The starting design is a helical minibinder of 94 residues, set against a bacterial YkgJ family cysteine cluster protein. Every structure here is a model, and every statement about binding comes from a computed assessment of the interface, not from an experiment.

Target: MARMAKRAEKQEDLRFECTECGLCCTRRGKYAHVYLEDAEVDALARFLSLSRRAFLRRFTFVDELGWRQLRFPEQACPFLDQASGRCRVYPARPVQCRTFPFWREMIGPRGWTAEAKSLCEGVGRGRRYSRGEVEALFAQMDEWDGG

Starting design: MKKKEKEEIKLLRKQLKKLVKKVKGSNKERISEIVSSLIENPDNSPEDYLKAAEEIKRILIEDIREGGSSNGPLVPIARRIIKEIRKELKRRRQ

Predicted structure:
Amino acid sequence: MARMAKRAEKQEDLRFECTECGLCCTRRGKYAHVYLEDAEVDALARFLSLSRRAFLRRFTFVDELGWRQLRFPEQACPFLDQASGRCRVYPARPVQCRTFPFWREMIGPRGWTAEAKSLCEGVGRGRRYSRGEVEALFAQMDEWDGG
Amino acid sequence: MKKKEKEEIKLLRKQLKKLVKKVKGSNKERISEIVSSLIENPDNSPEDYLKAAEEIKRILIEDIREGGSSNGPLVPIARRIIKEIRKELKRRRQ
């Protein structure tokens, strides 16, 4: 375990660029569980020029465990512009979306995982991200759950 | 055990059981055993639940990194469970 993680960190800078492909937002609801904390709700509402209440009513629901999630009508994020593949709220994305594809599970000992490649056209393209940059992105999700 | 703590543990059990039901592939049995052992001991605290949830998160991440199953969407669920437990532990200490 530690040997594999250590080797991945030492051996690779990773390439990524967002190509606006939309795959992460439409993959048959695979990531249709976007959980929103209060701060993320507020940021999205502000970006869309909506009151908090209007935003919650239009774009979210509370699931059976009491957790607030984005609605994914017809298996797509409501903020995906289907024609362009662009996210209408890109600057205000929740931490889950903002850090993608730089999640610990997406990057294995040999670089990008098959999972990452299947979800995002831009994986392996664009500029290099250093180990330090990757770790900083990992830390954002770790901070979200306190772990 | 206080009434509020019992209700919180009951909710955590429900959340973890739902997570186990969604797990696919070879690690399902391992994760199921962690959850079963946790739930079968009525003396387990929220700290015990946190430890188990963090282990489950590690197993899920490792599985995907090694080219395993399509359990990727379960990692956010595990992170959310951990977050809820940590909020409760923080509240109790204040």

The binder's helix 4 supplies most of the interface. Its P73 rests on the target's K30 and Y31, while I77, R80, I81 and E84 gather around the target's W67. Binder R79 pairs with the target's D142 and D145, and binder R80 with E37. On helix 3, I61, I64 and R65 lie against the target's E105, with R65 also hydrogen bonding to the backbone of R104 and I107. Helix 1 meets the target loop holding E64 and L65. Each trial edits the current lead, initially this design, and is compared with it.

## Trial 1: position 84

What does E84D, on helix 4, do? Computed binding goes up. The glutamate only rested against the target's W67, whereas aspartate hydrogen bonds to it. Being one carbon shorter probably places the carboxylate better for the indole NH. E84D enters the current lead.

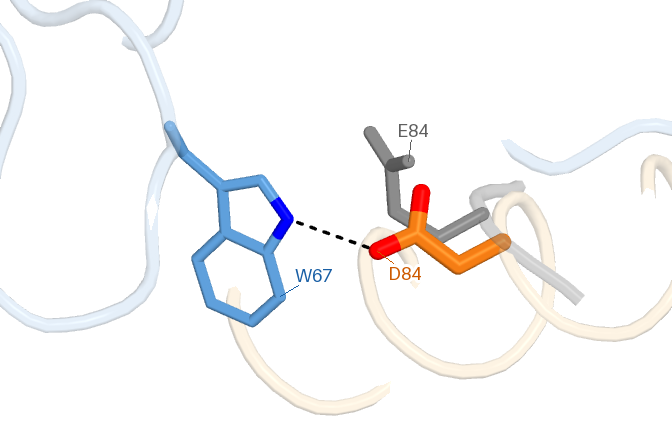
E84D beside target W67, with the old side chain in gray, the new one in orange and target residues in blue. The close-ups each come from a single predicted structure, whose polar contacts are dashed; a bond that most other predictions lack is treated as absent in the text.

## Trial 2: positions 82 and 86

How does helix 4 respond to I82A with R86F? The pair is predicted to be harmful. Isoleucine leaned on the target's D145, which alanine hardly reaches. Phenylalanine lies against the target's G146 as arginine did, but removes a positive charge near an acidic stretch. Either change could be responsible, and neither is kept.

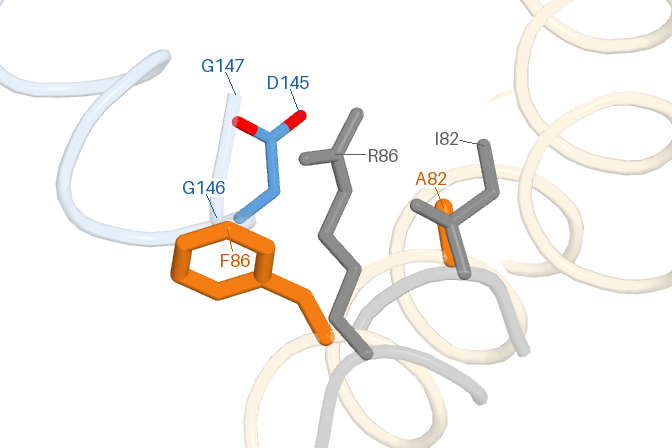
I82A and R86F with target D145, G146 and G147.

## Trial 3: positions 73 and 86

What happens when P73K and R86E change both ends of helix 4? The variant underperforms in silico. Proline sat against the target's K30 and Y31, while lysine only grazes K30 and H33. Glutamate at 86 loses the contact with the target's G146 and finds no lasting replacement. Each new charge may be unwelcome near a like one on the target, but their effects cannot be separated.

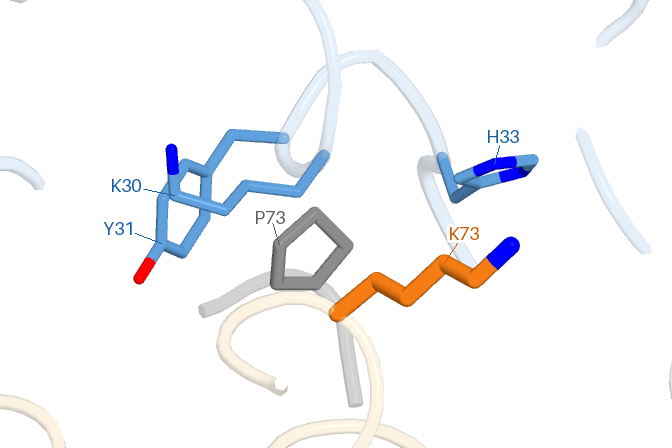
P73K with target K30, Y31 and H33.

## Trial 4: positions 79 and 80

What follows from R79L and R80Y, in the middle of helix 4? Computed binding goes down sharply. Leucine barely reaches the target's M141 and D142, giving up arginine's salt bridges to D142 and D145. Tyrosine keeps contact with the target's Y35, W67 and W144 and hydrogen bonds to the L36 backbone, but cannot form a salt bridge with E37. Losing these charge pairs together is a plausible cause.

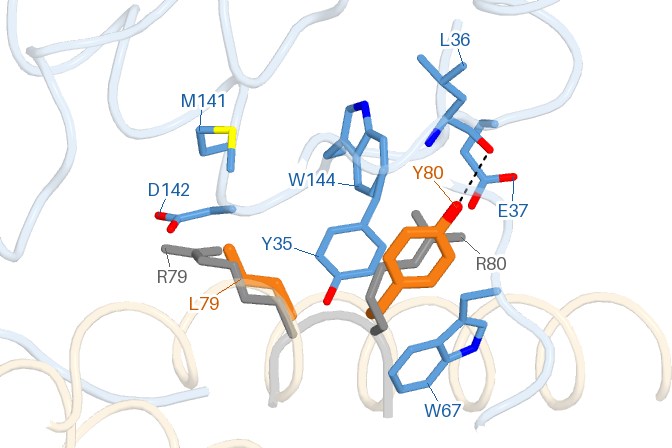
R79L and R80Y with target Y35, L36, E37, W67, M141, D142 and W144.

## Trial 5: positions 11 and 15

How do L11Y and Q15E fare on helix 1? Together they are predicted to be very harmful. Tyrosine skims the target's L65 just as leucine did. Glutamate still touches L65, but loses glutamine's hydrogen bond to that backbone and its contact with W67. It lacks the amide's hydrogen bond donor and brings negative charge near the target's E64, which may explain the drop, though L11Y could contribute.

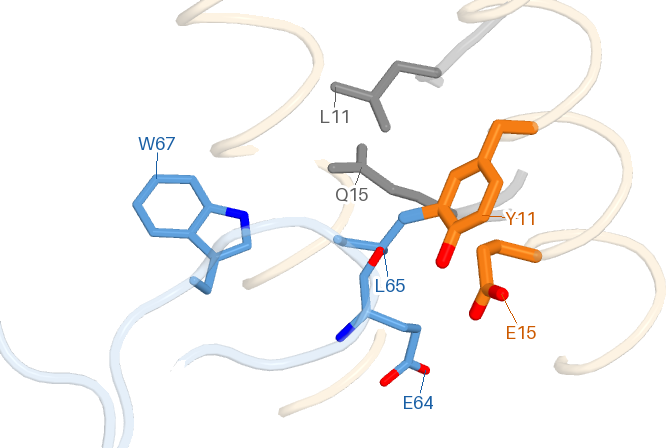
L11Y and Q15E with target E64, L65 and W67.

## Trial 6: positions 61 and 79

What comes of pairing I61M on helix 3 with R79E on helix 4? The variant underperforms badly in silico. The model cannot place it reliably, so its contacts are unknown. In the current lead, I61 touches the target's E105, and R79 pairs with D142 and D145. Repulsion between a glutamate and those aspartates is a reasonable guess, but the methionine's part is unresolved.

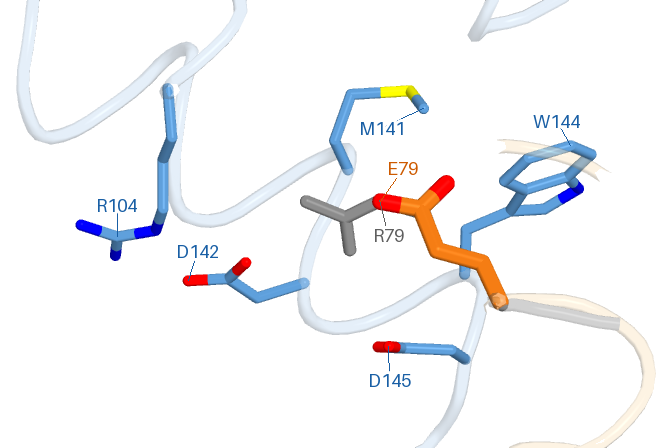
R79E, laid onto the earlier design's pose, with target R104, M141, D142, W144 and D145.

## Trial 7: position 73

What does P73Y do at the start of helix 4? This edit is predicted to be helpful. Tyrosine keeps proline's contacts with the target's K30 and Y31, and its backbone now hydrogen bonds to Y31, while neighbouring binder residues S69 and G72 lose their bonds to that loop. Unlike proline, tyrosine has a backbone NH to offer, and its broad ring may also suit this surface. P73Y joins E84D in the current lead.

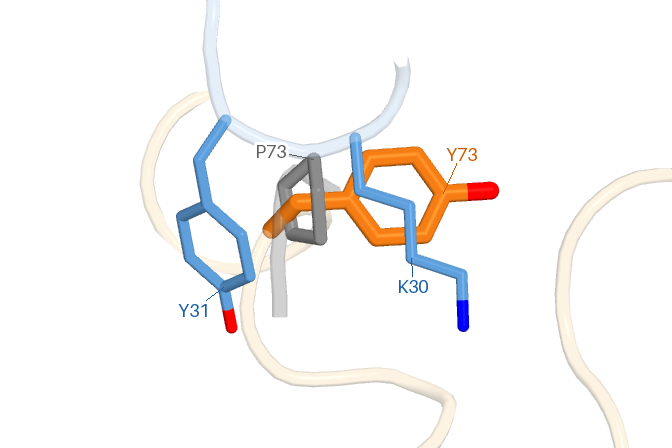
P73Y with target K30 and Y31.

## Trial 8: position 65

What is the effect of R65K on helix 3? Computed binding goes down steeply. Arginine lay against the target's E105, I107 and G108 and hydrogen bonded to the I107 backbone. Lysine merely brushes P109. The charge is unchanged, so this loop seems to need arginine's reach and its flat guanidinium group, with several hydrogen bond donors.

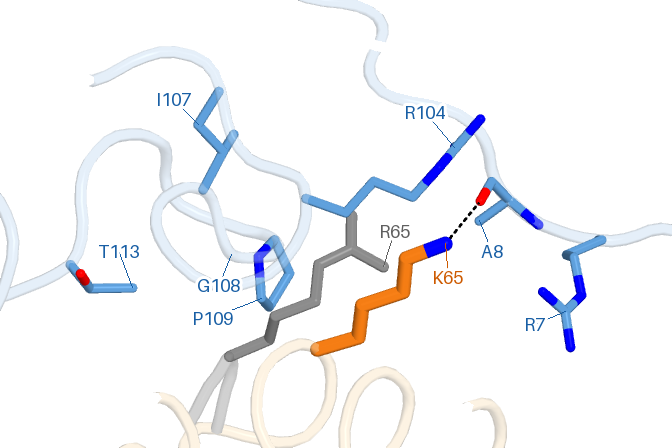
R65K with target R7, A8, R104, I107, G108, P109 and T113.

## Trial 9: positions 80 and 82

How do R80T and I82Y work out on helix 4? They underperform in silico. Threonine retains only the target's W67, losing arginine's contacts with Y35 and W144 and its salt bridge to E37. Tyrosine at 82 keeps the target's D145 and adds G147. The shortened side chain at 80 looks the likelier cause, although neither edit is tested alone.

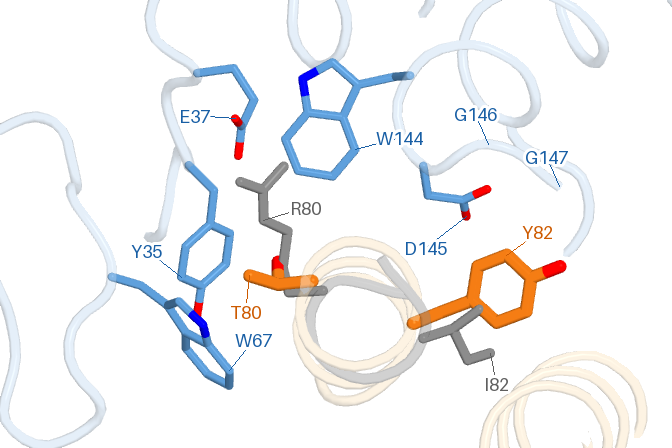
R80T and I82Y with target Y35, E37, W67, W144, D145, G146 and G147.

## Trial 10: positions 77 and 84

What about I77E with D84S, both on helix 4? This combination is predicted to be harmful. Glutamate still touches the target's W67, but sets a charge against a ring that had a nonpolar partner. Serine scarcely reaches W67 and loses aspartate's hydrogen bond. Both changes plausibly loosen the fit around that tryptophan.

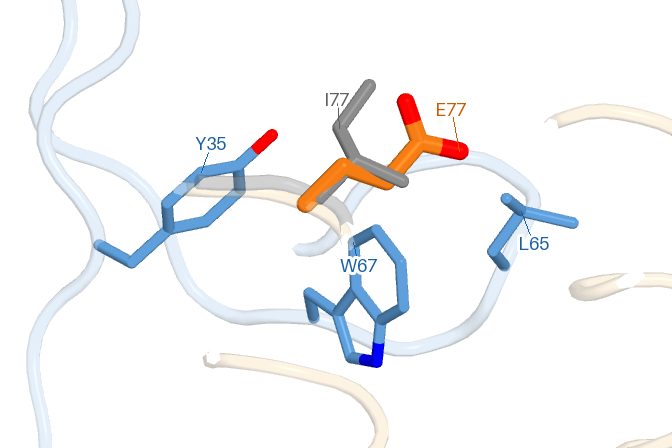
I77E with target Y35, L65 and W67.

## Trial 11: position 76

What does P76H change on helix 4? It is predicted to be harmless, with computed binding about level. Histidine keeps proline's contacts with the target's Y35 and W144, reaches W103 and hydrogen bonds to Q96. Meanwhile, binder R65 loses its packing against the target's I107 and G108, so gains and losses may cancel. The current lead keeps its proline.

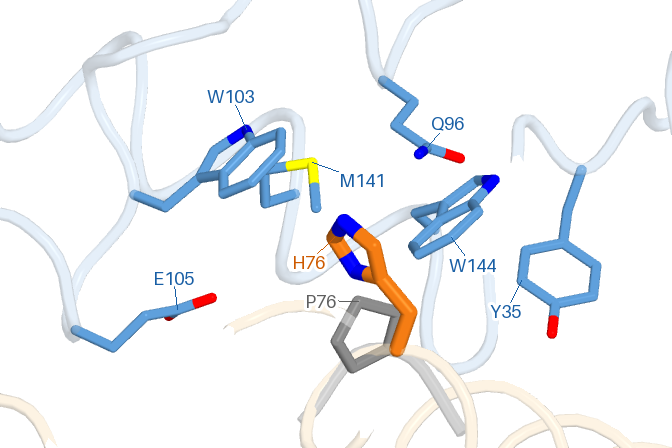
P76H with target Y35, Q96, W103, E105, M141 and W144.

## Trial 12: position 79

What happens with R79M alone? Computed binding goes down by a wide margin. Methionine rests on the target's M141 and D142, but loses the contact with W144 and both salt bridges, to D142 and D145. A long, flexible side chain appears insufficient here without a positive tip.

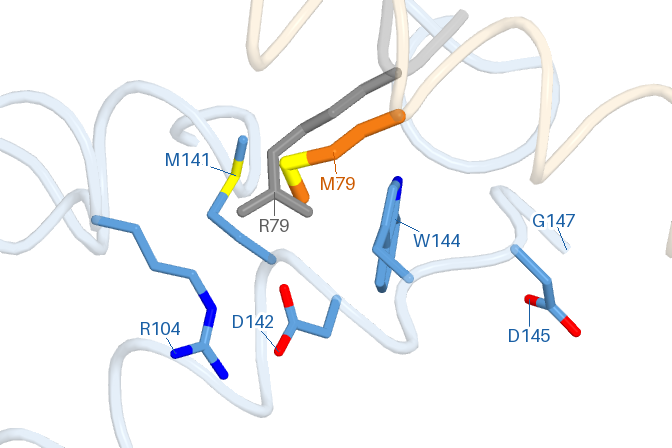
R79M with target R104, M141, D142, W144, D145 and G147.

## Trial 13: position 65

How does helix 3 take R65L? The edit is predicted to be strongly harmful. Leucine stays against the target's E105 and G108, but its side chain cannot hydrogen bond to the I107 backbone. Lysine lost that bond too, which suggests that neither nonpolar bulk nor charge alone replaces arginine's grip on this loop.

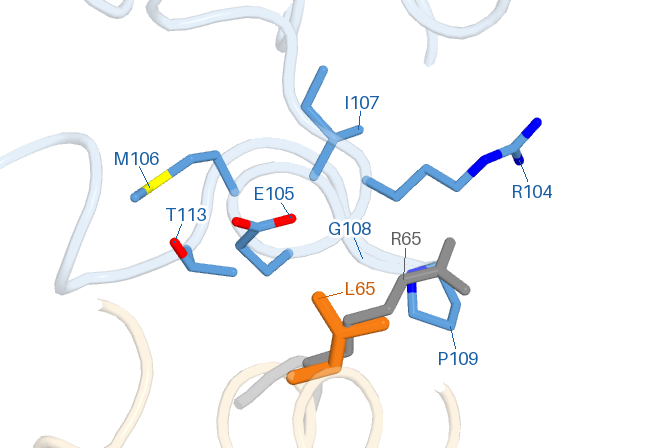
R65L with target R104, E105, M106, I107, G108, P109 and T113.

## Trial 14: position 79

What does R79I yield on helix 4? It underperforms heavily in silico. Short, branched isoleucine makes only glancing contact with the target's M141 and D142, and the salt bridges disappear again. Arginine sits near the target's positively charged R104, but pairing with two aspartates apparently outweighs any repulsion.

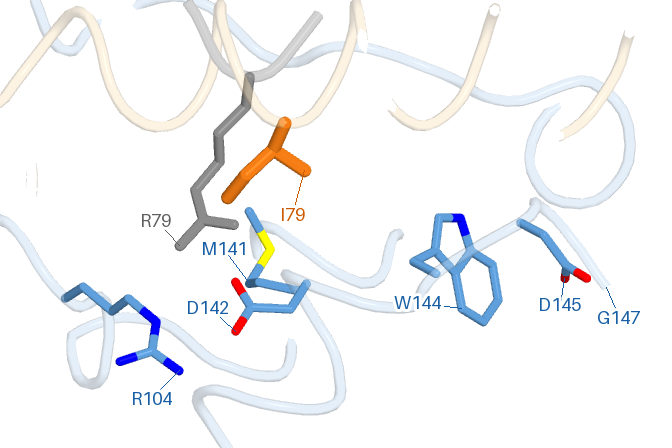
R79I with target R104, M141, D142, W144, D145 and G147.

## Trial 15: position 73

What results from Y73F, which removes a single hydroxyl? Computed binding goes down. Phenylalanine still lies against the target's Y31, but the K30 contact and the backbone hydrogen bond to Y31 are gone. That bond did not use the hydroxyl, so the effect may be indirect, with the polar tip helping to position the residue. The current lead keeps tyrosine.

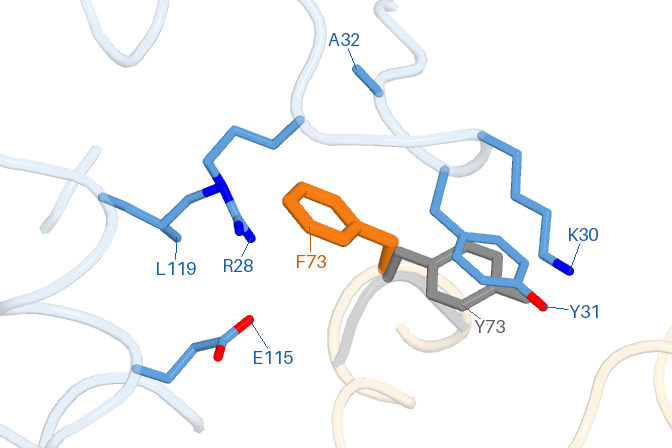
Y73F with target R28, K30, Y31, A32, E115 and L119.

## Trial 16: positions 11 and 64

How do L11M on helix 1 and I64V on helix 3 perform? The pair outperforms the current lead in silico. Methionine settles against the target's L65, which leucine only skimmed. Valine keeps isoleucine's contact with the target's E105 and also meets E115. Methionine's reach and a closer fit for the smaller valine may both help, and the credit cannot be divided. Both edits are carried forward.

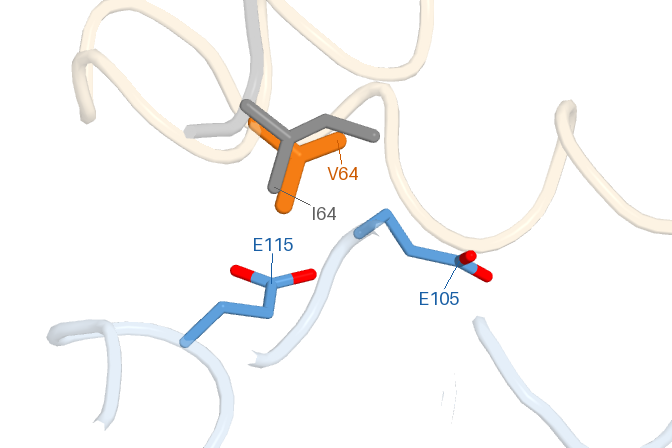
I64V with target E105 and E115.

## Trial 17: positions 76 and 77

What happens when P76H is combined with I77P on helix 4? Together they are predicted to be harmful. Histidine trades proline's contact with the target's W144 for Y35, Q96 and W103. The new proline at 77 keeps the target's W67 and adds Y35, so these contacts do not readily explain the decline. P76H alone was neutral in an earlier lead, which points tentatively to I77P, perhaps through helix strain. Neither edit is kept.

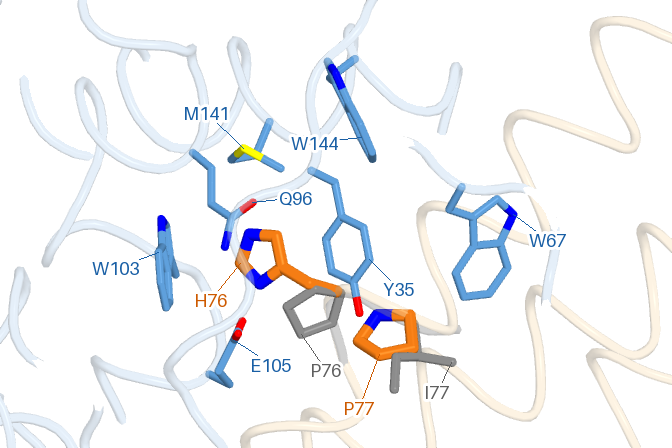
P76H and I77P with target Y35, W67, Q96, W103, E105, M141 and W144.

## What this target wants

The best design overall comes from trial 16 and carries L11M, I64V, P73Y and E84D. It far outperforms the starting design in silico, and its interface is modelled with confidence.

Final design: MKKKEKEEIKMLRKQLKKLVKKVKGSNKERISEIVSSLIENPDNSPEDYLKAAEEIKRILIEDVREGGSSNGYLVPIARRIIKDIRKELKRRRQ

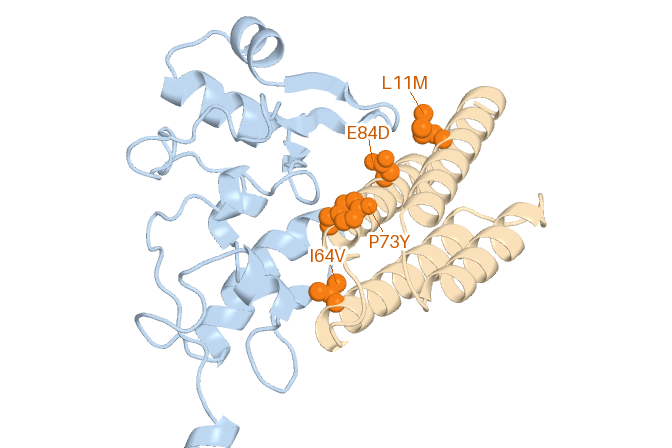
The final complex, with the target in pale blue, the binder in pale orange and side chains that differ from the start as orange spheres.

The predictions most clearly favor two binder arginines: R79, pairing with the target's D142 and D145, and R65, hydrogen bonding to the backbone of the target's R104 to I107 loop. Every replacement tried at either position brings a large computed loss, even lysine at 65.

Around the target's W67, they favor a short hydrogen bond acceptor, aspartate, at binder position 84. Paired edits also suggest keeping nonpolar I77, and R80 with its salt bridge to the target's E37. At binder position 73, tyrosine suits the target's K30 and Y31 better than proline or phenylalanine. Methionine at 11, against the target's L65, and valine at 64, against E105 and E115, are favored as a pair, while position 76 tolerates histidine without a predicted gain.

The predictions argue against stripping positive charge from side chains that face the target's acidic residues and, less certainly, against adding glutamate at binder positions 15, 77 or 86. Extra contacts alone are no reason to expect tighter binding, especially when they come at the cost of a salt bridge or a hydrogen bond to the target's backbone.